Client: My target is a glutaredoxin domain-containing protein, possibly one domain of it: MEDKVVIYGRPGCPFTDKALAAYGERAKYINVQSDSEKLQEMLILSEGVRKVPVIVEGGNVTIGYGGT

My starting binder is this nanobody: EVQLVESGGGLVQPGGSLRLSCAASGRTSNINNMAWYRQAPGKGRELVAGILKNGDPLYADSVKGRFTISRDNAKNTLYLQMNSLRPEDTAVYYCVALQRPPGDTNPYRLQYNEYWGQGTLVTVSS

Modelled complex:
Amino acid sequence: MEDKVVIYGRPGCPFTDKALAAYGERAKYINVQSDSEKLQEMLILSEGVRKVPVIVEGGNVTIGYGGT
Amino acid sequence: EVQLVESGGGLVQPGGSLRLSCAASGRTSNINNMAWYRQAPGKGRELVAGILKNGDPLYADSVKGRFTISRDNAKNTLYLQMNSLRPEDTAVYYCVALQRPPGDTNPYRLQYNEYWGQGTLVTVSS
Repeated sequence: MEDKVVIYGRPGCPFTDKALAAYGERAKYINVQSDSEKLQEMLILSEGVRKVPVIVEGGNVTIGYGGT
Repeated sequence: EVQLVESGGGLVQPGGSLRLSCAASGRTSNINNMAWYRQAPGKGRELVAGILKNGDPLYADSVKGRFTISRDNAKNTLYLQMNSLRPEDTAVYYCVALQRPPGDTNPYRLQYNEYWGQGTLVTVSS
């Protein structure tokens, strides 16, 4: 079964942690702090915005996670 | 719908240069970001370089200083100048475009149509 959500984030970021918890097993986590190629992929998707998390679901990209 | 057509691939000796082009056609309005990916035999696809709507380039570490991405927005054409080529650069190179649909203006919730070209083969070999 394919995951439907990709989450670009950093270890220790509370908003990354909240997003991972909210999506649970649906989430594929990508650590952009340790992988510069993945950081560049994130920046293409976010149009240059260096905020985490960046959440990709289908063709939708959300920058940030701050709830309700 | 957007069609992407790559050209400029070929066989080149180590240390040589090639210039790839990617022409976008069809309904090309709102193509915001474009990129080059490559896939070597037996490996996954990897980012080579990207260019944002504002023209800012992004590069994989393995190609910085050797490759230059550029874009002609009036022609909807993406370029990759590849210098100081190495055997490890051998791959099929793909053009990718991310298009925001009309009316999609929210800077924190972005929708994309994603388009891929068919690829152009670059072989770096003695």

How does it sit?

Consultant: Every structure and binding outcome here is a prediction, with nothing measured. Numbering runs sequentially along each chain, not by an antibody scheme.

The binder's Leu47 and Leu58 rest against a target helix around Gln40 and Ile44, and its Asn33 hydrogen-bonds to the Ile44 backbone. In the next target loop, Glu47 takes a hydrogen bond from binder Asn32 and a salt bridge from binder Arg100. In CDR3, Tyr108, Leu110 and Tyr112 pair backbone to backbone with target Ile63, Val61 and Gly59.

Client: What happens with Leu58 to Ile, Pro107 to Arg and Leu110 to Arg in the binder?

Consultant: Computed binding drops sharply, and no reliable pose emerges. Leu58 lay on the target helix, Pro107 grazed target Ile63, and Leu110 covered target Val61 and Ile63. Charge may suit that greasy strand poorly, but no single mutation can be blamed.

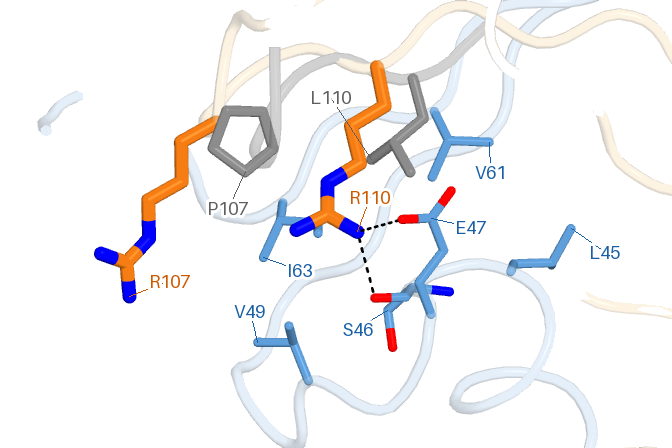
Leu110 to Arg and Pro107 to Arg near target Glu47, Val61 and Ile63, with old side chains gray, new ones orange and target residues blue. The close-ups each come from a single predicted structure, whose polar contacts are dashed; some don't hold up in repeat predictions, and the text doesn't count them.

Client: And Leu58 to His?

Consultant: Predicted binding is about level. Histidine keeps this CDR2 position against target Gln40, Leu43 and Ile44 and adds a hydrogen bond to Gln40, perhaps just repaying the cost of burying a polar ring. The starting design remains our template, the best so far.

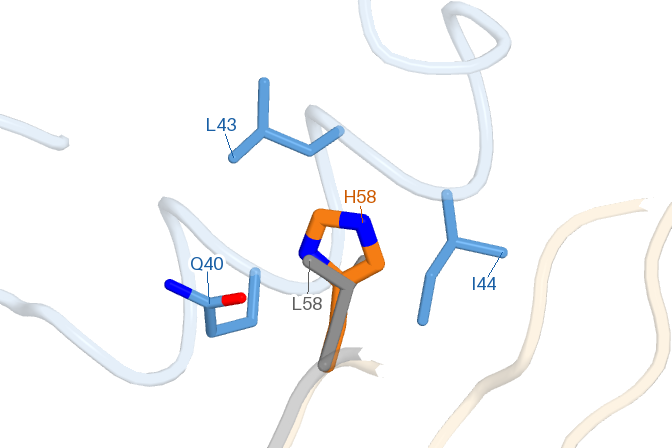
Leu58 to His beside target Gln40, Leu43 and Ile44.

Client: What about Ala35 to Phe with Tyr108 to Leu?

Consultant: That is a large predicted loss, with no dependable placement. Ala35 in CDR1 brushed target Ile44, and Tyr108 leaned on target Ile63. Crowding at the first site or losing the ring at the second could be responsible.

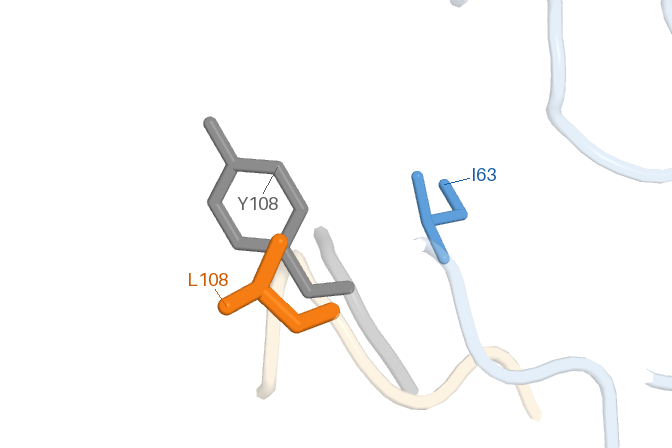
Tyr108 to Leu beside target Ile63.

Client: Leu110 to Phe?

Consultant: Computed binding hardly moves, so the template stands. The ring keeps the packing and backbone bond with target Val61, while trading target Glu47 and Ile63 for Ser46. Another sizable hydrophobic residue seems acceptable here.

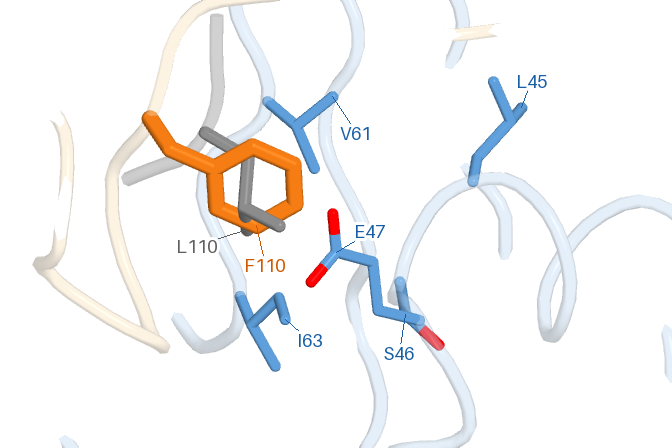
Leu110 to Phe near target Ser46, Glu47, Val61 and Ile63.

Client: Gly50 to Phe?

Consultant: It is expected to hurt badly, and the binding mode becomes uncertain. Gly50 in CDR2 sits just within reach of target Ile44, probably leaving no room for a ring.

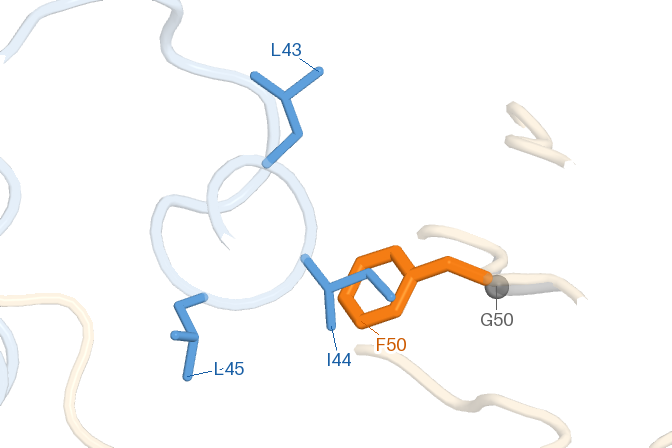
Gly50 to Phe, laid onto the earlier design's pose, near target Leu43, Ile44 and Leu45.

Client: Tyr59 to Leu?

Consultant: Computed binding goes up, and this becomes the template. Tyr59 in CDR2 only skimmed target Gln40, whereas Leu59 hydrogen-bonds to it through its backbone. The side chain presumably acts indirectly, by changing how this segment settles.

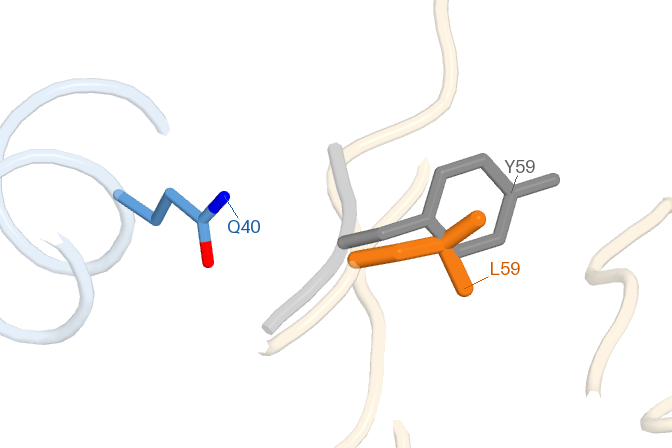
Tyr59 to Leu beside target Gln40.

Client: Asn32 to Lys?

Consultant: It is computed to be strongly unfavorable. This CDR1 position still touches target Glu47, but loses its hydrogen bond and gains no salt bridge, despite the opposite charges. Binder Leu110 also loses its packing against target Val61.

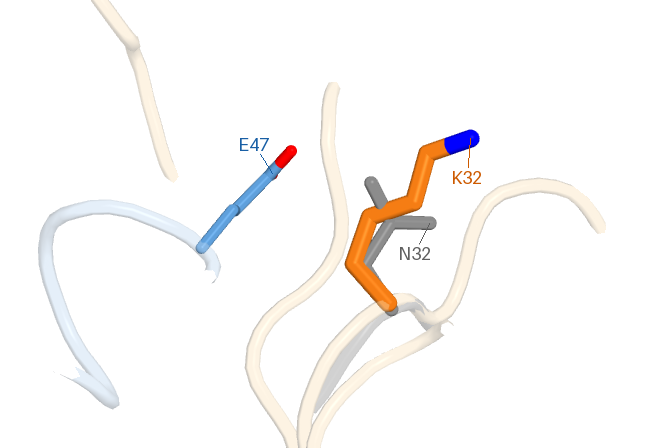
Asn32 to Lys beside target Glu47.

Client: And Asn32 to Lys together with Asn33 to Pro?

Consultant: The pair gives a predicted gain, and both enter the template. Pro33 gives up the hydrogen bond to the target's Ile44 backbone and nestles against Ile44 and Glu47. Lys32 touches that glutamate too, now joined by binder Leu52 and closer packing from Tyr112. Only proline separates this design from the previous one, so it makes the difference here, perhaps by stiffening CDR1 in a snug shape.

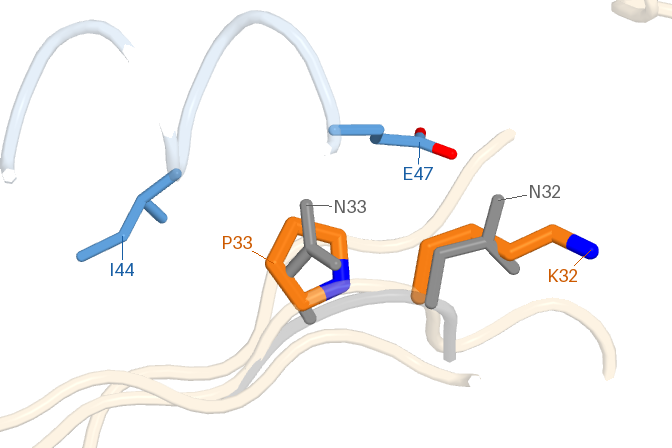
Asn33 to Pro and Asn32 to Lys beside target Ile44 and Glu47.

Client: What does Lys32 to Tyr do?

Consultant: Computed binding falls steeply. Tyrosine scarcely reaches target Glu47, where lysine lay against it, and binder Tyr112 loses both its hydrogen bond and its packing there. The ring may disturb the whole cluster around that glutamate.

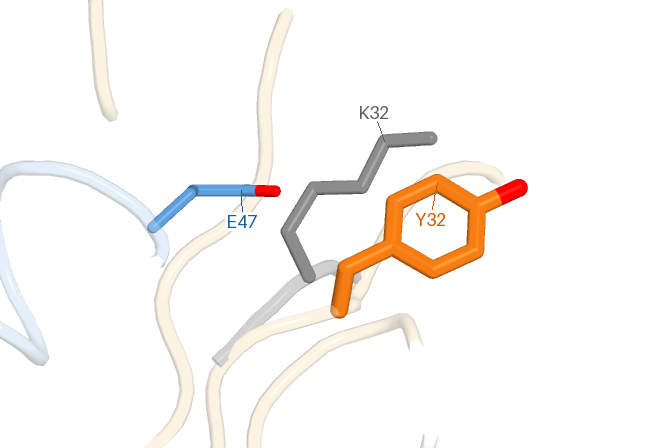
Lys32 to Tyr beside target Glu47.

Client: Leu59 to Ser, Leu110 to Trp and Tyr112 to Thr?

Consultant: Together they are predicted to impair binding greatly. Ser59 makes a backbone bond to target Gln40, and Trp110 retains leucine's contacts. Thr112 keeps only the backbone bond to target Gly59, losing tyrosine's hold on Leu45, Glu47 and Val61. That is the likeliest cause, though it is not isolated, and binder Tyr108 also stops packing against target Ile63.

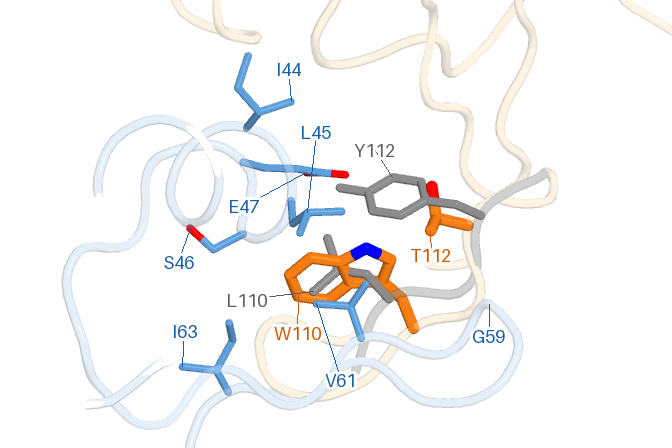
Leu110 to Trp and Tyr112 to Thr near target Leu45, Glu47, Gly59 and Val61.

Client: Gln111 to Ser?

Consultant: The prediction is essentially unchanged, so Gln111 stays. It lightly touches target Gly59 and Asn60, while serine hydrogen-bonds to Asn60. That CDR3 bond may merely replace one with water.

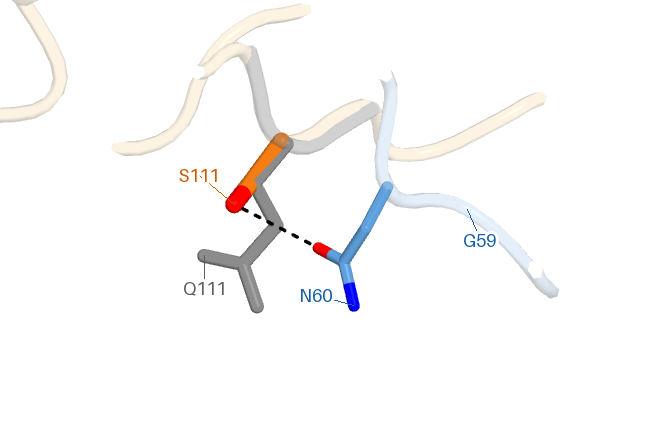
Gln111 to Ser beside target Gly59 and Asn60.

Client: Asp56 to Glu, Leu58 to His and Pro101 to Gly?

Consultant: This set is computed to be favorable, and all three join the template. His58 again adds a hydrogen bond to target Gln40. Glu56 in CDR2 just reaches target Gly48, where aspartate had no lasting contact, and position 101 in CDR3 has none before or after. Since His58 alone was neutral earlier, the contacts do not fully explain the gain.

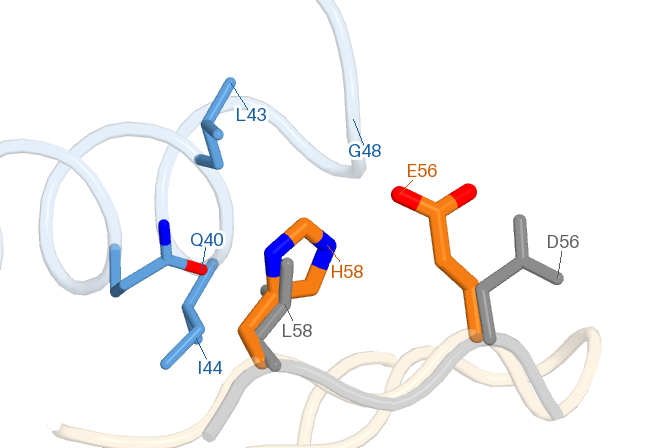
Leu58 to His and Asp56 to Glu near target Gln40, Leu43, Ile44 and Gly48.

Client: Pro33 to Ser, His58 to Ile and Leu110 to Arg?

Consultant: Computed binding goes far down. Arg110 forms a salt bridge with target Glu47 but stops packing against Val61. Ser33 swaps proline's packing for a bond to the target's Ile44 backbone, and Ile58 loses touch with Ile44 along with the hydrogen bond to target Gln40. The new polar contacts apparently cannot repay these combined losses.

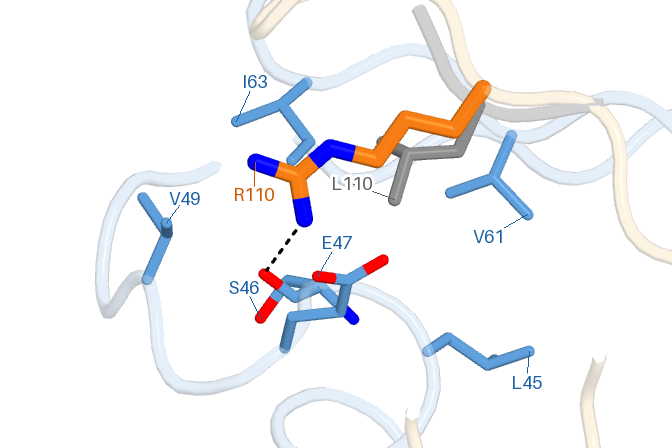
Leu110 to Arg near target Ser46, Glu47, Val61 and Ile63.

Client: His58 to Ile, Leu59 to Tyr and Tyr112 to Leu?

Consultant: A heavy predicted loss follows, without a trustworthy pose. The design removes the groups through which His58 bonded to target Gln40 and Tyr112 to target Leu45 and Glu47, and it undoes the earlier change at binder position 59. Each could contribute.

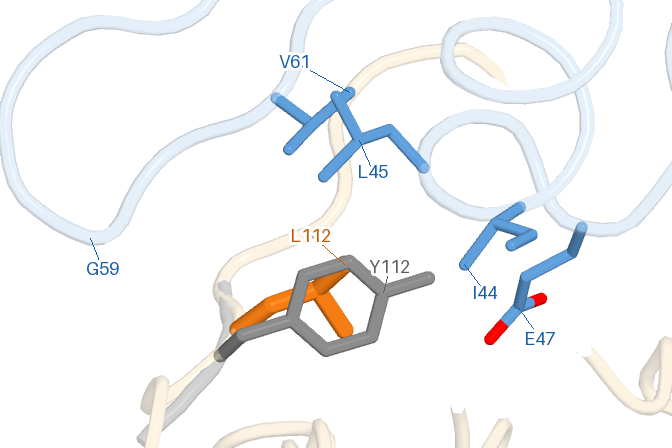
Tyr112 to Leu near target Leu45, Glu47, Gly59 and Val61.

Client: Pro33 to Arg, His58 to Val and Tyr112 to Lys?

Consultant: These are expected to hurt severely, and the new contacts cannot be read with confidence. All three original residues fitted against the target between Gln40 and Glu47. Extra positive charge seems no substitute for that fit.

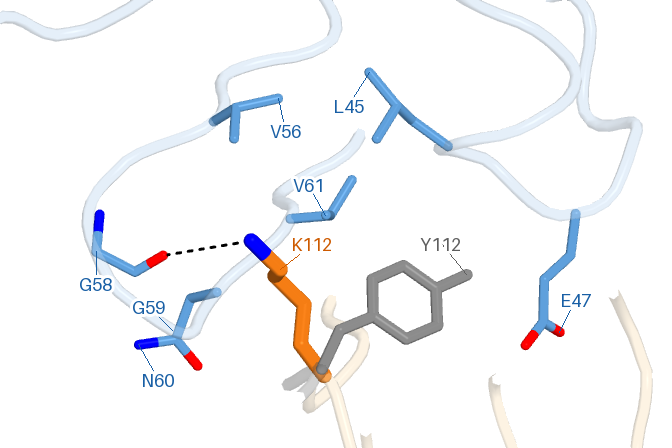
Tyr112 to Lys near target Leu45, Glu47, Gly59 and Val61.

Client: Gly50 to Ala with Leu110 to Asn?

Consultant: The pair is computed to be very unfavorable, leaving the docking unresolved. Even a methyl at binder position 50 might crowd target Ile44, while asparagine would cover target Val61 and Ile63 less well than leucine. Their effects cannot be separated.

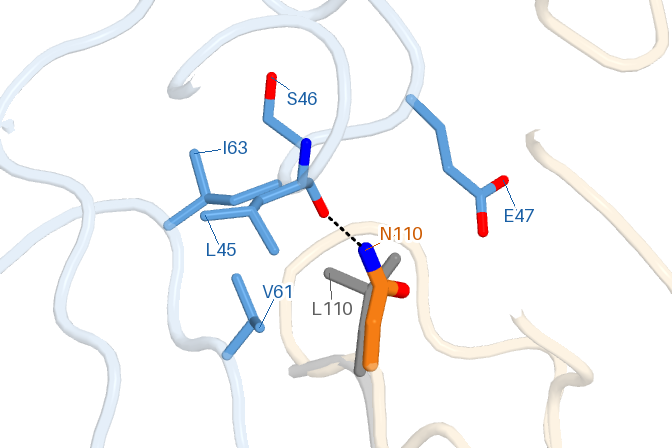
Leu110 to Asn near target Glu47, Val61 and Ile63.

Client: Leu52 to Asn with Leu59 to Tyr?

Consultant: Computed binding goes down, though less drastically. Leu52 in CDR2 pressed against target Glu47, which Asn52 hardly meets, and binder Tyr112 loses its packing there too. Binder position 59 only grazes target Gln40 with either residue, so its contacts leave its share unexplained.

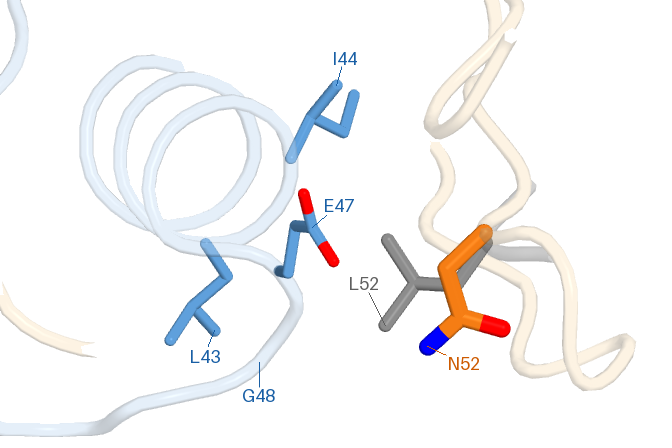
Leu52 to Asn near target Leu43, Ile44, Glu47 and Gly48.

Client: Which design comes out best overall?

Consultant: The one carrying Asn32 to Lys, Asn33 to Pro, Asp56 to Glu, Leu58 to His, Tyr59 to Leu and Pro101 to Gly. It shows a large predicted gain over the start, with a confidently modelled interface.

Its sequence is: EVQLVESGGGLVQPGGSLRLSCAASGRTSNIKPMAWYRQAPGKGRELVAGILKNGEPHLADSVKGRFTISRDNAKNTLYLQMNSLRPEDTAVYYCVALQRGPGDTNPYRLQYNEYWGQGTLVTVSS

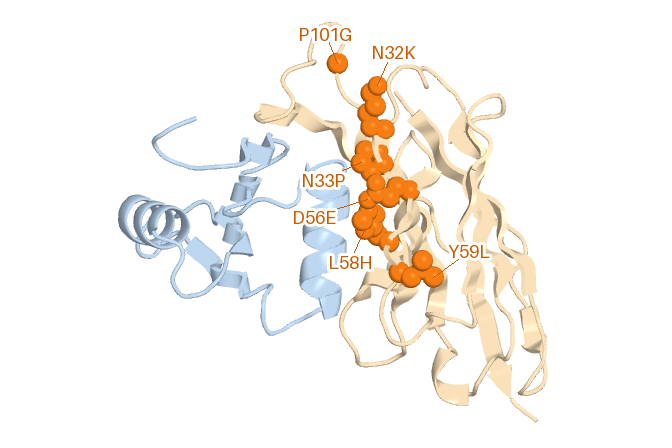
The whole final complex, with the target pale blue, the binder pale orange and side chains that differ from the start as orange spheres.

Client: So what does this target want from a binder?

Consultant: The predictions favor close packing in three places. Around target Glu47, they favor the binder's Arg100 salt bridge surrounded by Pro33, Leu52 and Tyr112, with Lys32 only in the company of Pro33.

Along the target strand, they favor backbone pairing through binder positions 108, 110 and 112. Position 110 suits a hydrophobic residue such as leucine or phenylalanine. Tyrosine at 112 supplies both a ring and a hydroxyl, and every design replacing it shows a large predicted loss, though always alongside other mutations.

Against the target helix, they favor keeping binder Leu47, with histidine or leucine at 58, leucine at 59 and tiny glycine at 50.

They argue against bulk at binder position 50, tyrosine at 32, and trading packed side chains for positive charges just because target Glu47 is near. An added hydrogen bond or salt bridge does not by itself promise better computed binding.